Researcher: The target is a bacterial RNA-binding S4 domain-containing protein: MNVQHFELDREFITLDNLLKFLAIASSGGAAKVMVAEGLVKVNGEIEQRKTRKLRAGDVVRVHGGEEIHITGGVSPQ

The starting binder is a nanobody: QLQLVESGGGLVQAGGSMRLSCAASRNIANFPMGWHRQAPGKQRELVAKIYLGMTVYADSVKGRFTISRDNTKNTVYLQMNSLKVEDTAVYYCAAAESLESSPYWGQGTQVTVSS

The two are predicted to dock like this:
């Protein structure tokens, strides 16, 4: 299992953009398919919305691959 | 065509600090940029990546290494603190024109951490 730490400079990143940023998905189309097929969990639950907003504290896990810890961004009060 | 030139590597004692630089031949303000490393006998691995101010770090360097860039100089940096012998590797700069483009690579700079 490959653990990585993703630090936001903003409030959130969408799941599809995270997958592209990390080169887990080669394109937006590849990211869409991967998410729709249930290959990605957010906070332990399968996420099927490619536009799921990921914020500081979220953990993303890709089956057979990476675990990504989201940090940074604007802290909620 | 994009050319990348790494500098700043060398020999450093464990616990020390070093800053690597990667100068690009043209504007890279909107390019995904990263640092990778390859130790002898190992596969090249991601160290850090930056895009639009968002960053990612490998777990092994989190809290010790910081990626940054200066868009006015078309340069990306890797600040390495609290260096360990296991950080010894050739460090490569990578840049891509978009998240979906194949990266350009520099020739690499050696970092050697002695105990």
């Amino acid at each position: 299992m490959n653990v990585q730490h993703f630090e936001l400079d903003r409030e959130f990143i969408t799941l599809d953009n995270l997958l592209k940023f990390l080169a887990i998905a080669s394109s937006g189309g590849a990211a869409k398919v991967m998410v729709a097929e249930g290959l990605v969990k957010v906070n332990g639950e399968i996420e099927q919305r490619k536009t799921r907003k990921l914020r500081a504290g979220d953990v993303v896990r890709v089956h057979g691959g990476e675990e990504i810890h989201i940090t940074g961004g604007v802290s909620p009060q | 065509q994009l050319q990348l030139v790494e500098s700043g590597g060398g020999l450093v004692q464990a616990g020390g600090s070093m800053r690597l630089s990667c100068a690009a031949s043209r504007n890279i303000a909107n390019f995904p940029m990263g640092w990778h490393r390859q130790a002898p006998g190992k596969q090249r691995e991601l160290v850090a990546k930056i895009y639009l101010g968002m960053t990612v770090y490998a777990d092994s360097v989190k809290g010790r290494f910081t990626i940054s860039r200066d868009n006015t100089k078309n340069t990306v940096y890797l600040q390495m603190n609290s260096l360990k012998v296991e950080d010894t590797a050739v460090y490569y700069c990578a840049a891509a024109e978009s998240l979906e483009s194949s990266p350009y690579w520099g020739q690499g700079t050696q970092v050697t951490v002695s105990s």

Numbering each chain sequentially, where do they meet?

Modeller: The structures and binding changes here all come from a prediction model, not from measurement. The binder's CDR2 and the framework after it pair backbones with a target strand at V3, H5 and E7. Binder K49, Y51, M54 and V56 cover a hydrophobic patch including target F6, L8, I13, F21 and L22. In CDR3, L99 and E100 meet the target helix around K20.

Researcher: The start is our first template. Is V56W predicted to bind better?

Modeller: No, far worse. Binder V56 nestles against target Q4, F6, F21 and L22, between strand and helix. With tryptophan, no reliable complex emerges, probably because its rings need too much room.

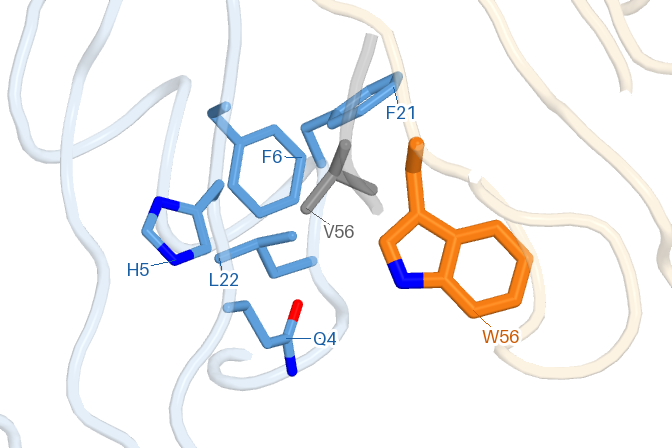
V56W, with the old side chain gray, the new one orange, and target Q4, H5, F6, F21 and L22 blue. The close-ups each come from a single predicted structure, whose polar contacts are dashed; the text counts only contacts that most of the models share.

Researcher: How does M54Y compare with the template?

Modeller: It is predicted to bind much more weakly. Binder M54 lies across target F6, L8, D9, R10 and I13. A rigid tyrosine may not follow that surface as flexible methionine does, and the binder's placement becomes uncertain.

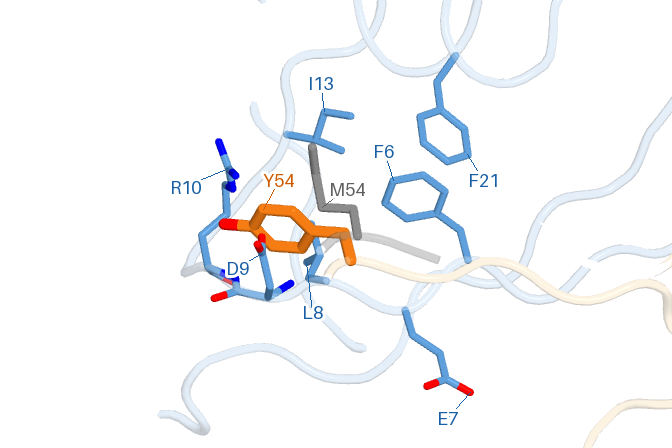
M54Y laid onto the template's pose, near target F6, L8, R10 and I13.

Researcher: What does Y57H do to binding?

Modeller: Predicted binding becomes much stronger, making this the template. Binder Y57 had a backbone hydrogen bond to target H5, whereas H57 has no lasting contact. The binder shifts: its A29 backbone and N30 hydrogen-bond to target R10, and its Y51 reaches I13. Meanwhile binder M54 leaves target D9 and R10, and T55 loses its backbone bond to E7. The gain may come from this rearrangement, though the contacts don't explain why histidine prompts it.

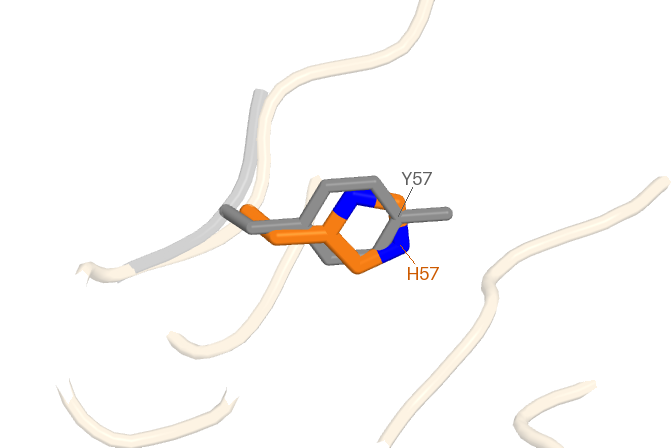
Y57H, with the old binder laid onto the new pose and no target residue close enough to draw.

Researcher: Is Y51R a gain-of-affinity edit?

Modeller: No, computed affinity falls sharply. Binder Y51 rests on target I13 and F21, and the arginine variant finds no dependable fit. A charged side chain presumably suits these nonpolar neighbours less than an aromatic ring.

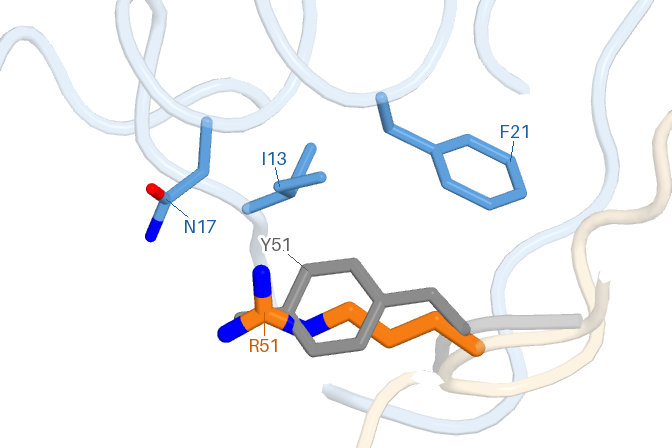
Y51R laid onto the template's pose, beside target I13, N17 and F21.

Researcher: Would you keep or drop G53K/M54K/L99N?

Modeller: Drop it; predicted binding suffers badly. In the template, binder G53 hydrogen-bonds through its backbone to target D9, M54 sits among F6, L8, I13, L18 and F21, and L99 touches N17, K20 and F21. The variant cannot be placed reliably. Trading two hydrophobic side chains for charged or polar ones is a plausible cause, but this round isolates no edit.

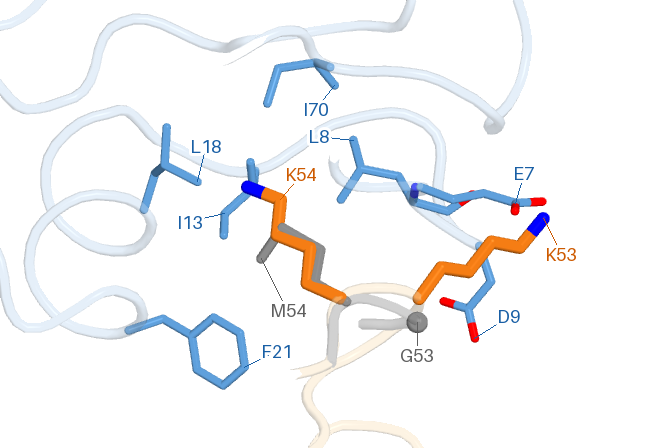
M54K and G53K laid onto the template's pose, near target L8, D9, I13 and F21.

Researcher: Is L52D/H57Y/S102P predicted to be the better binder?

Modeller: Yes, predicted better, and all three edits enter the template. Binder L52 touched target R10 and I13 and paired backbones with D9; D52 instead makes a salt bridge and a backbone hydrogen bond to R10. The restored Y57 bonds to target H5 again, while binder position 102 makes no steady contact as either residue.

The pose shifts too. Binder T55 regains its backbone bond to target E7 and adds another hydrogen bond there, and M54 returns to R10. Binder A29 and N30 release R10, and Y51 leaves I13. Charge pairing and renewed strand pairing may both help, but the edits' shares can't be separated.

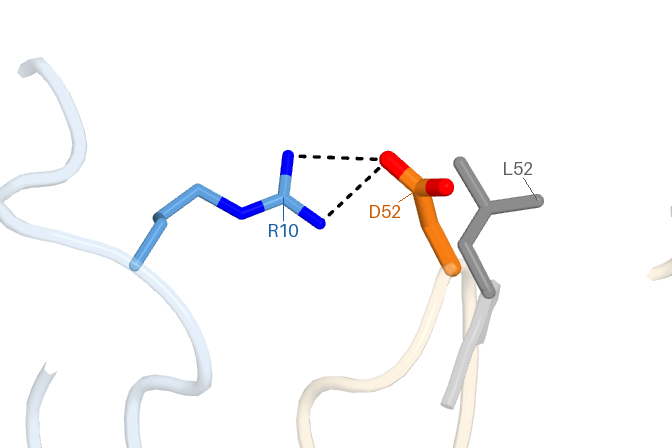
L52D beside target R10, with the old binder laid onto the new pose.

Researcher: Describe how Y51E/M54L/E100D binds relative to that template.

Modeller: Far more weakly, by prediction, and with no settled arrangement. Binder Y51 and M54 both lean on target F21, while E100 forms a salt bridge with K20 and a hydrogen bond to the G28 backbone. Charge beside F21, branching at 54 or aspartate's shorter reach could each be responsible.

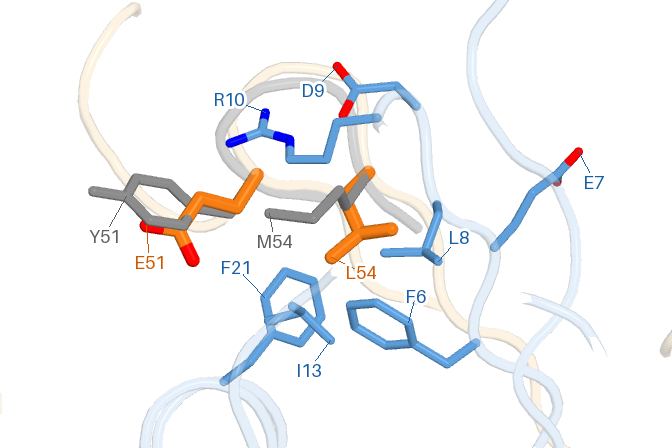
M54L and Y51E laid onto the template's pose, near target F6, L8, I13 and F21.

Researcher: What follows from M54D/L99V/E100F?

Modeller: Modelled binding becomes much weaker, and the complex is uncertain. Aspartate puts charge where binder M54 covered hydrophobic residues, valine shortens the side chain facing target K20 and F21, and phenylalanine cannot form E100's salt bridge. Any of these could contribute.

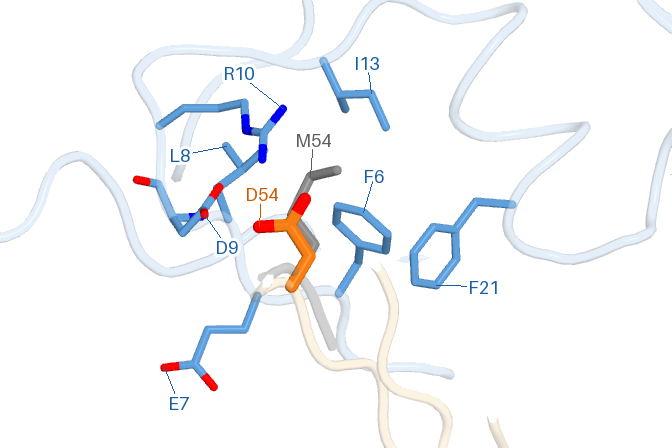
M54D laid onto the template's pose, near target F6, L8, R10 and I13.

Researcher: Does G53R raise affinity?

Modeller: No, it greatly reduces predicted affinity. Binder G53 only grazes target D9, yet arginine leaves no convincing pose. That slight contact doesn't explain the loss; perhaps the loop needs glycine's flexibility, or nearby target R10 repels the added charge.

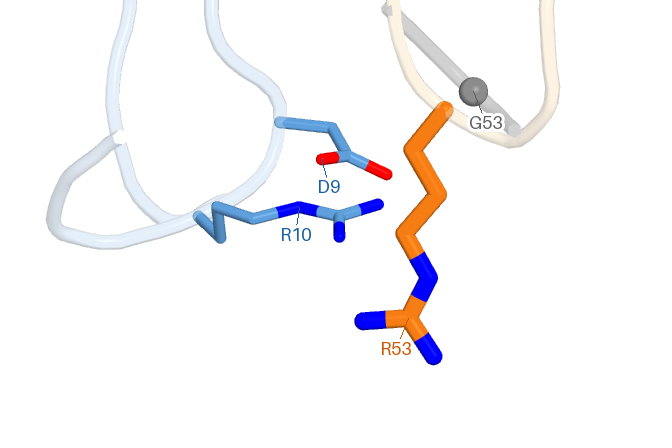
G53R laid onto the template's pose, beside target D9 and R10.

Researcher: Should V56L stay or go?

Modeller: It goes; expected binding is far worse. Binder V56 fits against target F6, F21 and L22, and with leucine the docking is unreliable. Since leucine and tryptophan are both hydrophobic, size and shape appear to be the constraint.

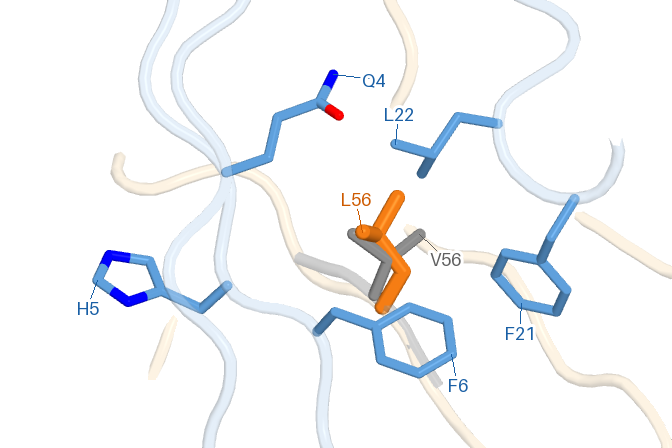
V56L with target Q4, H5, F6, F21 and L22.

Researcher: Do the predictions favor Y51E/M54L/P102S over the template?

Modeller: No, it is predicted far worse, with no trustworthy pose. Binder P102 has no steady target partner, so suspicion falls on replacing Y51 and M54 over target F21 and its neighbours. E100 is retained this time, so the loss doesn't require changing it.

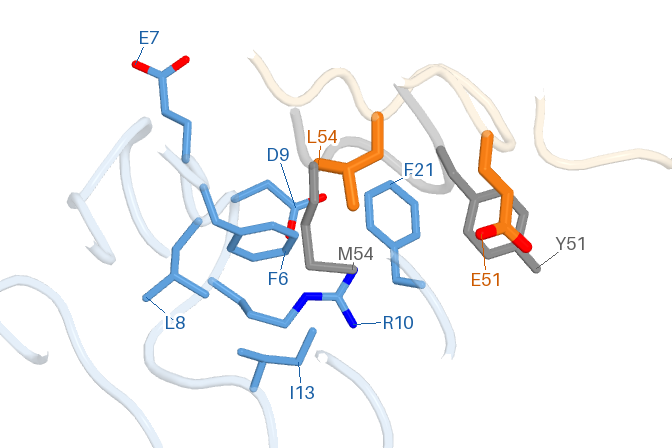
M54L and Y51E with target F6, L8, R10, I13 and F21.

Researcher: How does K49I bind by comparison?

Modeller: Much more weakly in the prediction, which cannot settle its position. Binder K49 both lies against target F21 and hydrogen-bonds to its backbone. Isoleucine is shorter and lacks the amino group, suggesting that reach and a polar tip matter here.

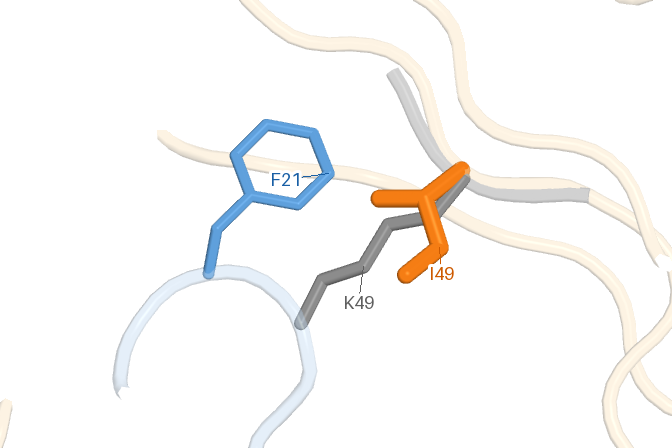
K49I laid onto the template's pose, beside target F21.

Researcher: What is the consequence of L99G?

Modeller: Computed binding weakens greatly. Binder L99 covers target K20 and F21, whereas glycine merely brushes S26. Binder E100 also loses its packing and salt bridge with K20, and M54 loses F21. Leucine therefore seems to support other contacts besides making its own.

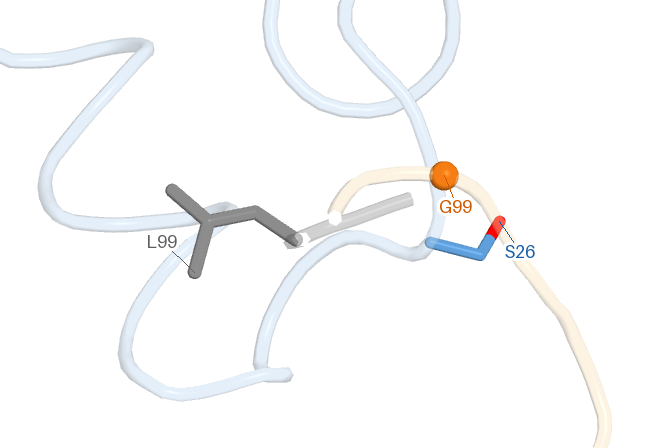
L99G near target S26, with the old binder laid onto the new pose.

Researcher: Does D52G/Y57N/L99A gain affinity?

Modeller: No, predicted affinity drops steeply. Binder G52 loses aspartate's hold on target R10, and A99 touches A23, A25 and S26 instead of K20 and F21. N57 keeps the backbone bond to target H5. Elsewhere, binder G53 gains a bond to D9 and E100 trades packing on K20 for S26, while M54 loses L8 and T55 loses a bond to E7. The new contacts apparently don't compensate, though no single edit can be blamed.

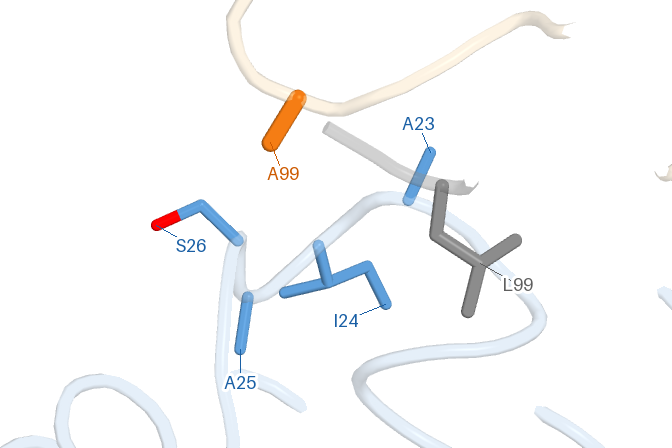
L99A near target A23, I24, A25 and S26, with the old binder laid onto the new pose.

Researcher: Would you carry M54L/V56L/E100D forward?

Modeller: No; modelled binding suffers heavily, and no clear pose remains. The edits alter two binder side chains on target F6 and F21 and shorten the acid paired with K20. V56L alone was already very costly, so this round says little about the other two.

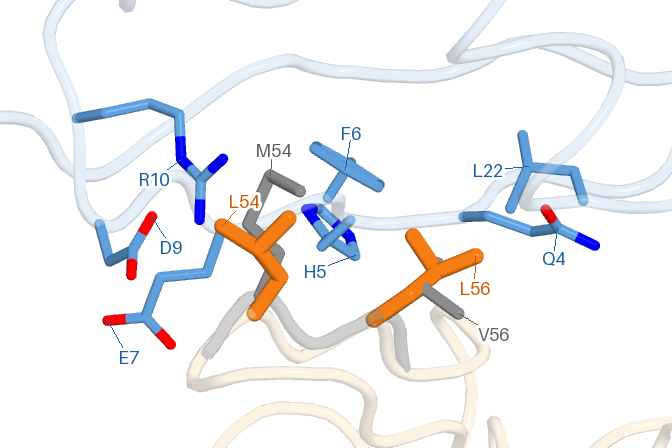
M54L and V56L laid onto the template's pose, near target Q4, F6, R10 and L22.

Researcher: Is M54Y predicted to be better on the current template?

Modeller: No, far worse, as it was on the start. Binder M54 now spans target F6, L8, R10, I13 and F21, and tyrosine again leaves the complex poorly defined. This supports the inference that a bulky ring fits badly here.

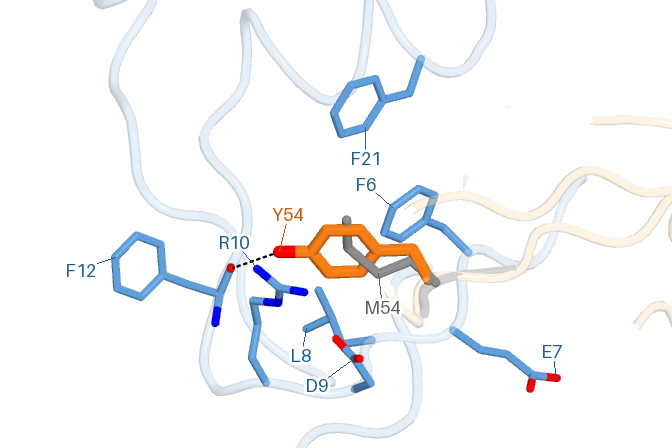
M54Y with target F6, L8, R10, F12 and F21.

Researcher: Which design ranks best overall?

Modeller: The start with L52D/S102P, position 57 having returned to tyrosine. It has a confidently modelled interface and is predicted to bind far better than the start: QLQLVESGGGLVQAGGSMRLSCAASRNIANFPMGWHRQAPGKQRELVAKIYDGMTVYADSVKGRFTISRDNTKNTVYLQMNSLKVEDTAVYYCAAAESLESPPYWGQGTQVTVSS

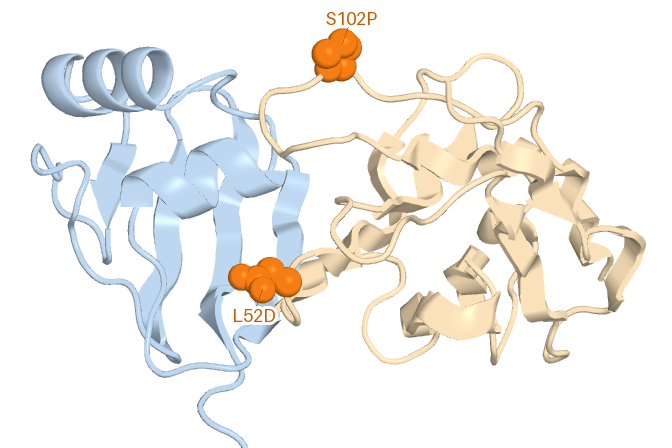
The final complex, target pale blue and binder pale orange, with side chains that differ from the start as orange spheres.

Researcher: What does this target want from a binder?

Modeller: The predictions favor backbone pairing from binder T55, Y57 and D59 to target E7, H5 and V3, beside closely fitted hydrophobic packing. That packing uses flexible methionine at 54, compact valine at 56, an aromatic ring at 51 and leucine at 99, all touching target F21. Around it, they favor binder K49 reaching the F21 backbone and acids at 52 and 100 facing target R10 and K20, although neither acid was varied alone.

They argue against larger side chains at 56, tyrosine at 54, arginine at 51 or 53, isoleucine at 49 and stripping the side chain from 99. Combined edits also suggest keeping charge off the hydrophobic patch.